Biochemist: The target is EutM, an ethanolamine utilization protein from Myxococcia, and the binder is a nanobody, numbered sequentially along its chain.

Target: MAEALGMIECMSFPAILEAADVMLKLATVQFISIEKTGGGCVTVLVSGELRAVKDAIELGVQAAEKVGEVLSLHVIDNAHPALFEHMKQSTSRL

Starting nanobody: QVQLQESGGGLVQAGGSLRLSCAASGSISSINIMGWYRQAPGKQRELVAHSYRNGATNYADSVKGRFTISRDNAKNTVYLQMNSLKPEDTAVYYCNALIKGASDIARRYWGQGTQVTVSS

Predicted structure:
């Protein structure tokens, strides 16, 4: 099964936690990781079917914007399996 | 290249109305959040209103009941209907949007601003 990968980048960790919590509670997506992307920016990554990831991103952006500023978002349809393997390895080191 | 252009600002008497428009142009594949911020001289820029793609809206307390945000996704345009204007509403109003342009990454863009002046 091909999966989509969804990403939200924020200026603050509290904003990203709010986005992640809402996405996982209200959309059928799997949590992958939260990454510090430099300059104080933080990104949450989720996966699932394309429609579910798109829905999650919309809900997560709304949630994050109540707490902080969303800088960017991205959705990759049919993400290459190697991307998921790499990111799963990264999260195991937290 | 993506650009946001505000229009509809101007001088209006207290109690009057204005409608601001902001059109997004360029290579646009989708727009998520569109909104309005304002900055009065000597003050910090503040949120006025957000419009989310799913139809939800959010307003600053100082404008609730007086201002209405709306959007026309077919025209990539957001509007701010400002009623019962007060001198305190005098500011430069900035359009803002989270836009996916030619790349698959959506990023935040700002307009150049439009002056709104409310006289007593």
């Amino acid at each position: 099964m091909a999966e989509a990968l969804g990403m939200i980048e924020c200026m603050s960790f509290p904003a990203i936690l709010e986005a992640a919590d809402v996405m996982l509670k209200l959309a059928t997506v799997q949590f992958i990781s939260i990454e510090k992307t430099g300059g104080g920016c933080v990104t949450v990554l989720v996966s699932g079917e394309l429609r579910a990831v798109k829905d999650a991103i919309e809900l997560g952006v709304q949630a994050a914007e109540k707490v902080g500023e969303v800088l960017s978002l991205h959705v990759i349809d049919n993400a290459h399996p190697a991307l998921f393997e790499h990111m799963k390895q990264s999260t195991s080191r937290l | 290249q993506v650009q946001l252009q505000e229009s509809g600002g101007g001088l209006v008497q207290a109690g009057g109305s204005l409608r601001l428009s902001c059109a997004a142009s360029g290579s646009i594949s989708s727009i998520n959040i569109m909104g309005w911020y304002r900055q009065a001289p000597g003050k910090q820029r503040e949120l006025v209103a957000h419009s989310y793609r799913n139809g939800a809206t959010n307003y600053a307390d100082s404008v609730k009941g007086r201002f209405t945000i709306s959007r026309d996704n077919a025209k990539n345009t957001v509007y701010l209907q400002m009623n019962s204007l007060k001198p305190e509403d005098t500011a430069v109003y900035y359009c803002n949007a989270l836009i996916k342009g030619a790349s698959d990454i959506a990023r935040r863009y700002w307009g150049q601003g439009t002056q709104v002046t409310v006289s007593s």

Where is the site?

Structural biologist: It spans a helical stretch from Ile57 to Lys66, a loop with Glu69 and Val70, and a strand from Leu71 to His74. All the structures and changes in binding here come from computation, not measurement.

Biochemist: Should I prioritize L98F, in CDR3, when choosing binders to make?

Structural biologist: No, predicted binding falls. Neither this variant nor the starting nanobody has a reliable pose, so contacts cannot say why.

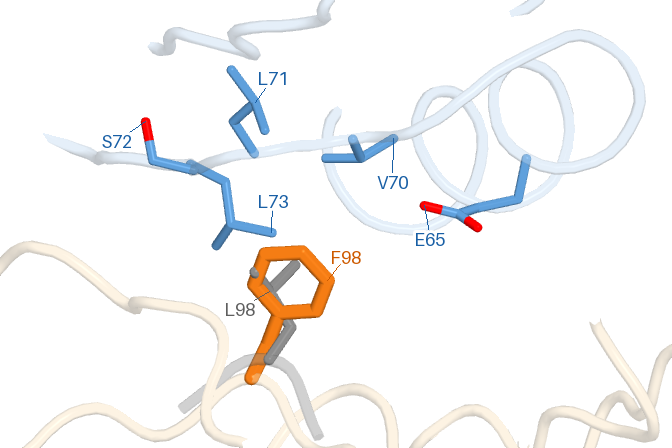
L98F near target Glu65 and Val70 to Leu73, with the old side chain gray, the new one orange and target residues blue. Dashes in these pictures mark polar contacts in a single prediction; the description keeps to bonds found in a majority of the models.

Biochemist: Predict the consequence of R108Y, also in CDR3.

Structural biologist: Probably weaker engagement. A positive charge gives way to an aromatic ring, and the nanobody's placement remains uncertain.

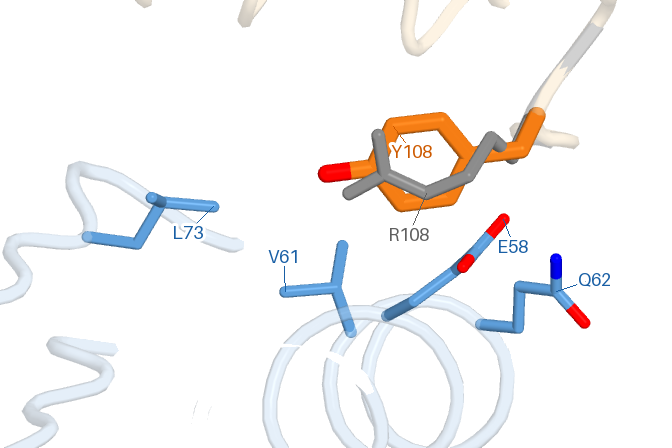
R108Y, overlaid near target Glu58, Val61, Gln62 and Leu73.

Biochemist: Would you expect L98N to destabilise the complex?

Structural biologist: Yes, that is the prediction. The polar amide yields no dependable pose to interpret.

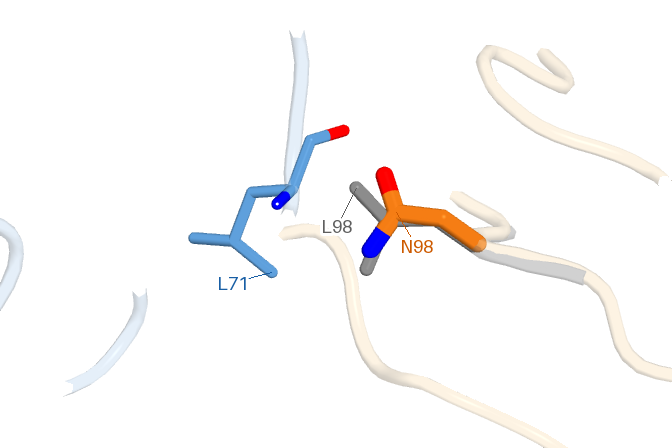
L98N, overlaid near target Leu71.

Biochemist: True or false: combining N54F in CDR2 with L98M and R108L loosens binding.

Structural biologist: True, as modelled. The pose is still unresolved, and no single substitution can be blamed.

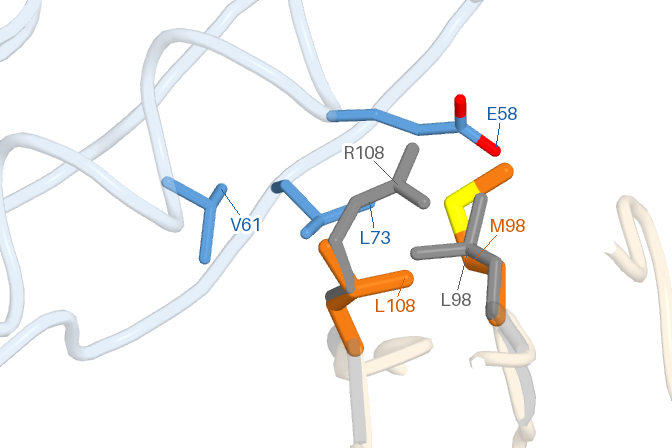
R108L and L98M, overlaid near target Glu58, Val61 and Leu73.

Biochemist: Does N32Y, in CDR1, improve binding, or is it a liability?

Structural biologist: It improves predicted binding, and a credible pose emerges. Tyr32 rests against target Glu58 and Leu73, so its broad ring plausibly bridges helix and strand where asparagine falls short. This variant becomes the parent sequence, the best so far, on which further substitutions are made.

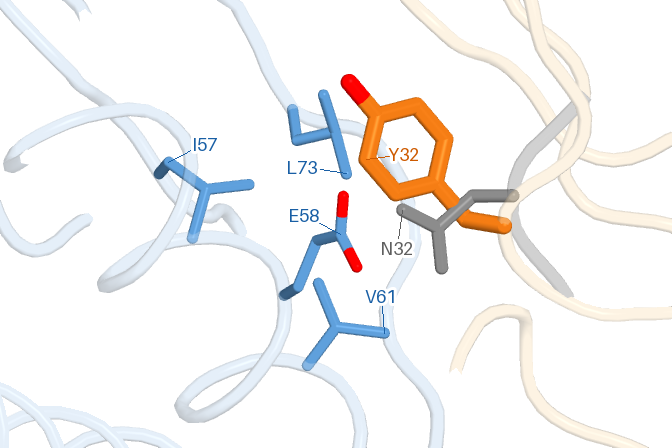
N32Y beside target Ile57, Glu58, Val61 and Leu73.

Biochemist: Should I prioritize L98F on this background?

Structural biologist: No, predicted binding falls sharply. The parent's Leu98 touches target Val70, whereas phenylalanine leaves no reliable pose. The space may be too tight for a rigid ring.

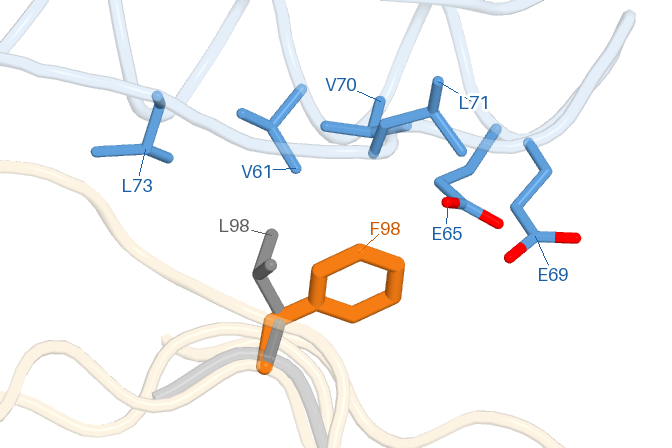
L98F, overlaid near target Val61, Glu65, Val70 and Leu73.

Biochemist: What does Y52F, in CDR2, do to engagement?

Structural biologist: It probably strengthens it. Either ring lies against target Gln62 and Glu65, so the hydroxyl seems dispensable. The binder's His50 gains packing and a hydrogen bond with Glu65, which may outweigh a lost bond from its Asp104 backbone to target His74. Phe52 is carried forward.

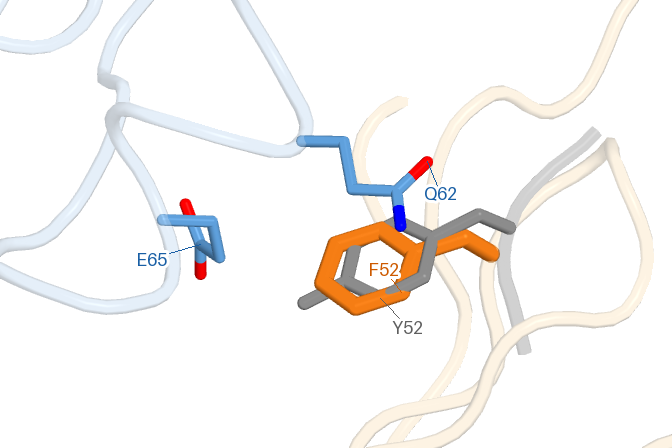
Y52F beside target Gln62 and Glu65.

Biochemist: With Phe52 present, would you expect L98F to destabilise the complex?

Structural biologist: Yes, severely. Leucine's contact with target Val70 again gives way to an uncertain pose, so the CDR2 change does not rescue the ring.

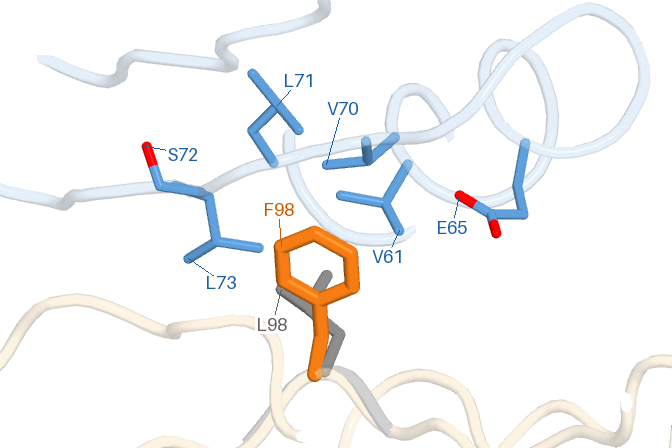
L98F, overlaid near target Val61, Glu65 and Val70 to Leu73.

Biochemist: True or false: R108Y now binds less tightly than the parent sequence.

Structural biologist: True, by a large predicted margin. Arg108 forms salt bridges with target Glu65 and Glu69, packs against Glu69, hydrogen-bonds to the Val70 backbone and pairs its own backbone with Leu71. Tyrosine cannot supply the charge, which likely explains why no convincing pose remains.

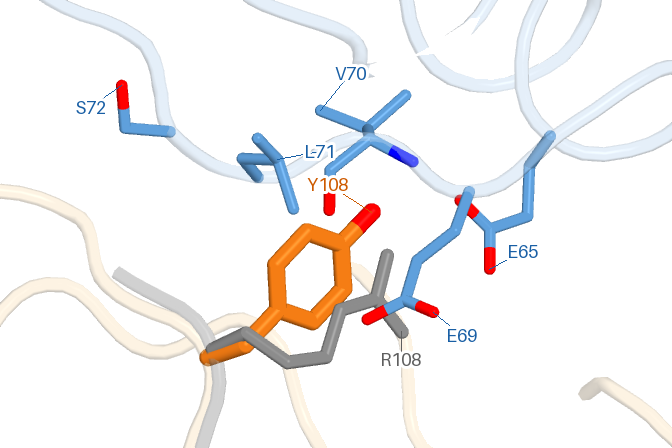
R108Y, overlaid near target Glu65 and Glu69 to Ser72.

Biochemist: Is A106L, in CDR3, an improvement or a liability?

Structural biologist: A serious liability in the prediction. Ala106 sits against target Leu73, and their backbones share a hydrogen bond. With leucine the pose becomes unreliable, perhaps because its bulk keeps the backbones apart.

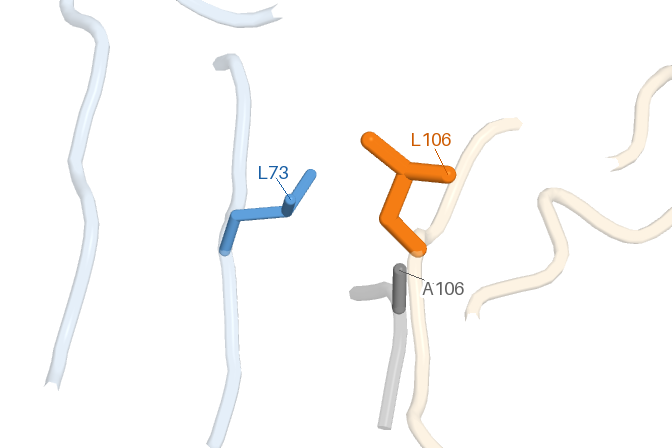
A106L near target Leu73.

Biochemist: Should I prioritize I105L, next door?

Structural biologist: There is no particular reason to; predicted binding is about the same. Both isomers lean on target His74, so branching seems unimportant here. The binder's Arg53 loses its packing against Glu58 at no evident cost. Ile105 stays.

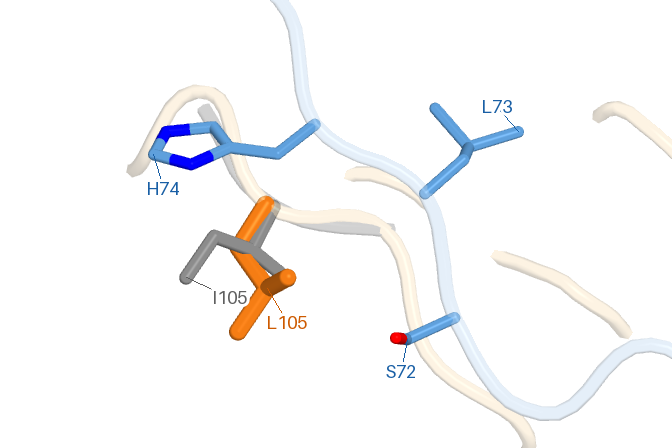
I105L beside target Ser72, Leu73 and His74.

Biochemist: Predict the consequence of D104P, in the same loop.

Structural biologist: Probably stronger engagement. Asp104 only grazes target Leu73, His74 and Val75, while Pro104 nestles against His74 and hydrogen-bonds to it through the backbone. Proline restricts backbone rotation and may hold the loop in a suitable shape. It joins the parent sequence.

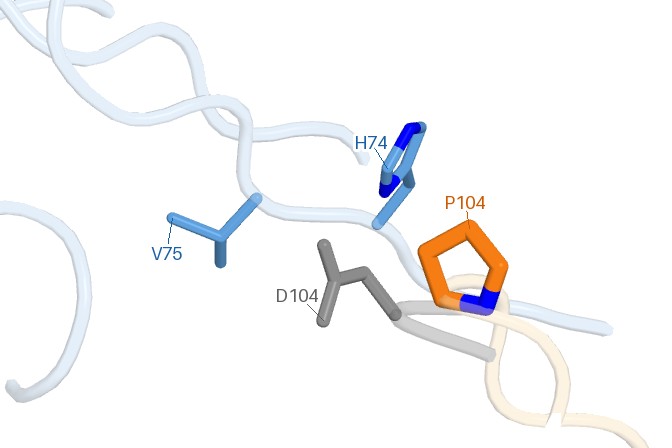
D104P beside target His74 and Val75.

Biochemist: Would you expect F52W to destabilise the complex?

Structural biologist: Yes, it likely does. Tryptophan covers the same target residues, Gln62 and Glu65, while Arg53 stops packing against Glu58. I105L tolerates that same loss, so it is an incomplete explanation. With tyrosine also trailing phenylalanine, a compact, nonpolar ring seems to fit best.

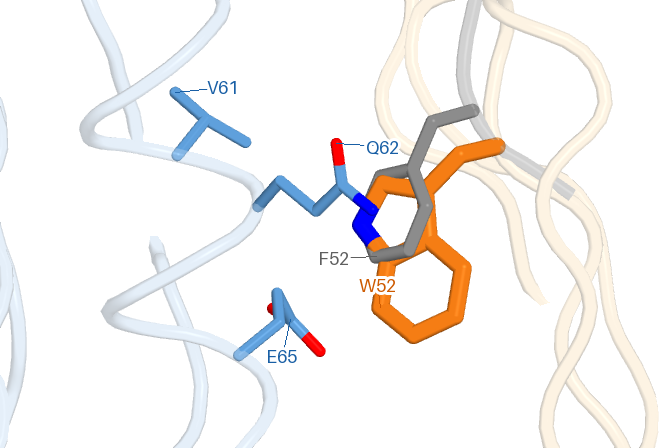
F52W beside target Val61, Gln62 and Glu65.

Biochemist: True or false: I33L, in CDR1, binds less tightly than the parent sequence.

Structural biologist: False; it is predicted to bind more tightly. Ile33 touches target Val61 and Glu65, but Leu33 keeps only Glu65. Phe52 now reaches Val61, and His50 loses its packing against Glu65. The neighbours may settle better, though these contacts do not clearly explain the gain. Leu33 is kept.

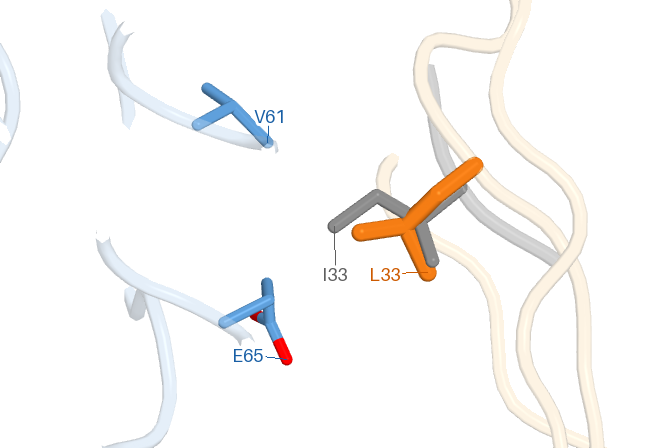
I33L beside target Val61 and Glu65.

Biochemist: Does S29R, also in CDR1, help or hurt?

Structural biologist: Neither; it is predicted to be neutral. Neither side chain makes a lasting contact with the target, so the added charge apparently finds no partner. Ser29 remains.

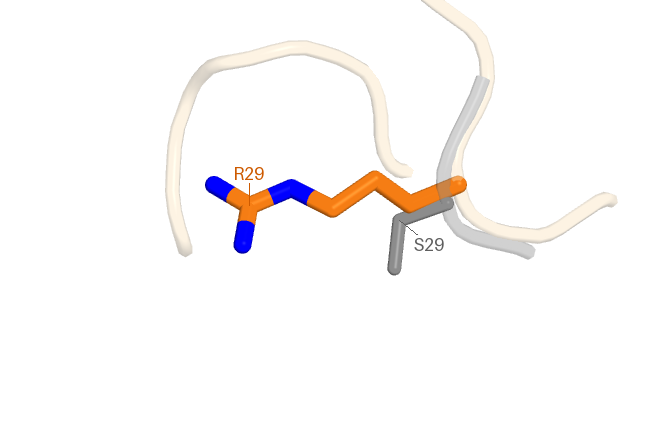
S29R, with no target residue close enough to be drawn.

Biochemist: Should I prioritize A56G, in CDR2?

Structural biologist: Not especially; computed binding hardly moves. Alanine and glycine both just brush target Gln62, so the methyl group seems to contribute little. The parent sequence keeps Ala56.

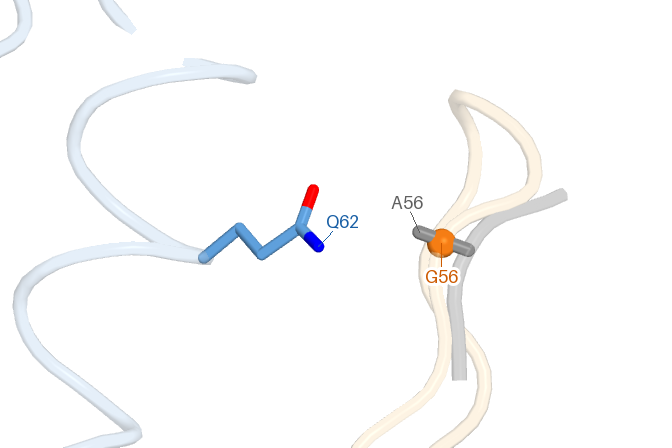
A56G near target Gln62.

Biochemist: Predict the consequence of S30K, N58L and A102D together, one in each CDR.

Structural biologist: Probably stronger engagement. Ser30 has no stable contact, whereas Lys30 forms a salt bridge with target Glu58. The binder's Asn58 only skims Glu65 and Lys66, whereas Leu58 packs against Lys66, presumably along its hydrocarbon stem. Position 102 stays clear of the target, and His50 regains its packing against Glu65. All three substitutions are carried forward, but their contributions cannot be separated.

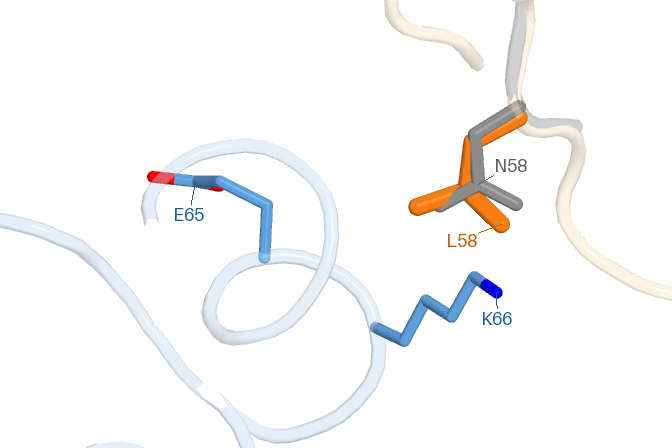
N58L beside target Glu65 and Lys66.

Biochemist: Would you expect H50R, F52W and L98Y together to destabilise the complex?

Structural biologist: Yes, greatly, and no trustworthy pose survives. In the parent sequence, His50 packs and hydrogen-bonds with target Glu65, Phe52 covers Val61, Gln62 and Glu65, and Leu98 meets Val61, Val70 and Leu73. Enlarging all three may overcrowd the interface. That fits the results for F52W and L98F, but leaves H50R's own effect unknown.

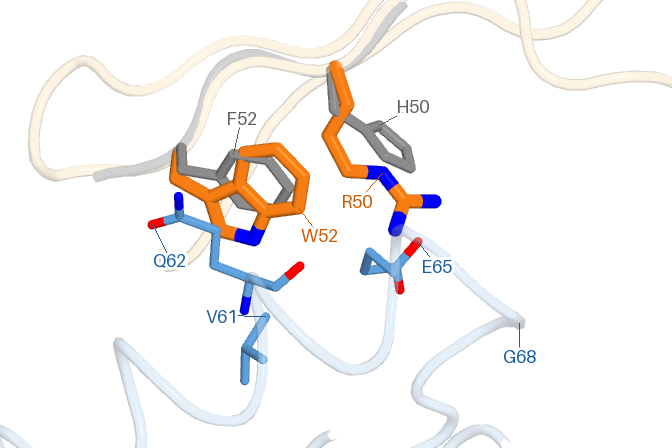
F52W and H50R, overlaid near target Val61, Gln62, Glu65 and Gly68.

Biochemist: True or false: R108Q binds less tightly than the parent sequence.

Structural biologist: True; predicted binding is far weaker, with no settled pose. Here Arg108 makes a salt bridge with target Glu65 and a hydrogen bond to the Val70 backbone. Glutamine can donate hydrogen bonds but is shorter and neutral. Taken with R108Y, this suggests that charge and reach both matter.

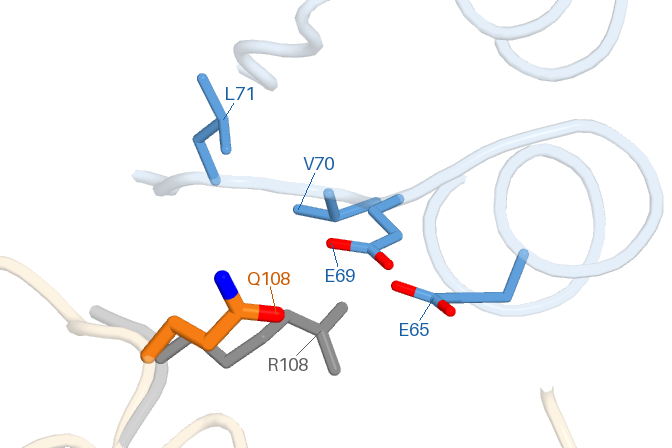
R108Q, overlaid near target Glu65, Glu69, Val70 and Leu71.

Biochemist: Which design is best overall?

Structural biologist: The one carrying S30K, N32Y, I33L, Y52F, N58L, A102D and D104P. Its predicted binding is far better than the starting nanobody's, and its interface is modelled with confidence.

Final nanobody: QVQLQESGGGLVQAGGSLRLSCAASGSISKIYLMGWYRQAPGKQRELVAHSFRNGATLYADSVKGRFTISRDNAKNTVYLQMNSLKPEDTAVYYCNALIKGDSPIARRYWGQGTQVTVSS

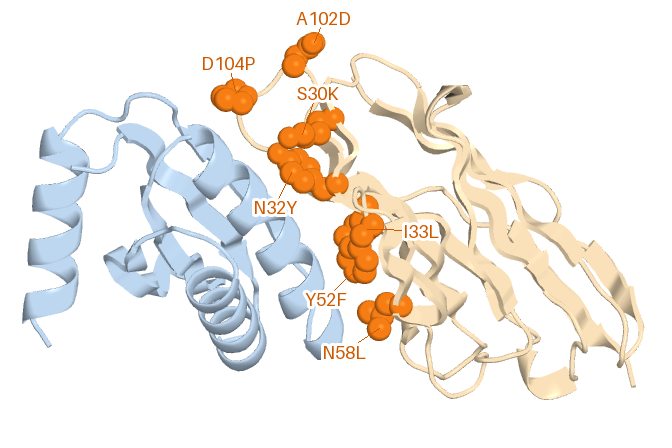
The whole final complex, with the target pale blue, the binder pale orange and side chains that differ from the start as orange spheres.

Biochemist: What does this target want from a binder?

Structural biologist: The predictions favor positive and polar partners for its glutamates. The binder's Arg108 and His50 engage Glu65, Lys30 and Arg53 pair with Glu58, and framework Tyr37 hydrogen-bonds to Glu69. The binder's Asn54 adds a hydrogen bond to Gln62. Of these, only Arg108 is tested alone.

They also favor closely fitted packing: tyrosine at binder position 32 across helix and strand, phenylalanine at 52 and leucines at 33 and 58 along the helix, and leucine at 98 against Val61, Val70 and Leu73. Along the target's strand, they favor proline at 104, isoleucine or leucine at 105, and a small residue at 106 that allows backbone pairing.

They argue against aromatic rings at 98, tryptophan at 52, bulk at 106 and losing the arginine at 108, while the substitutions tried at the peripheral positions 29 and 56 offer little.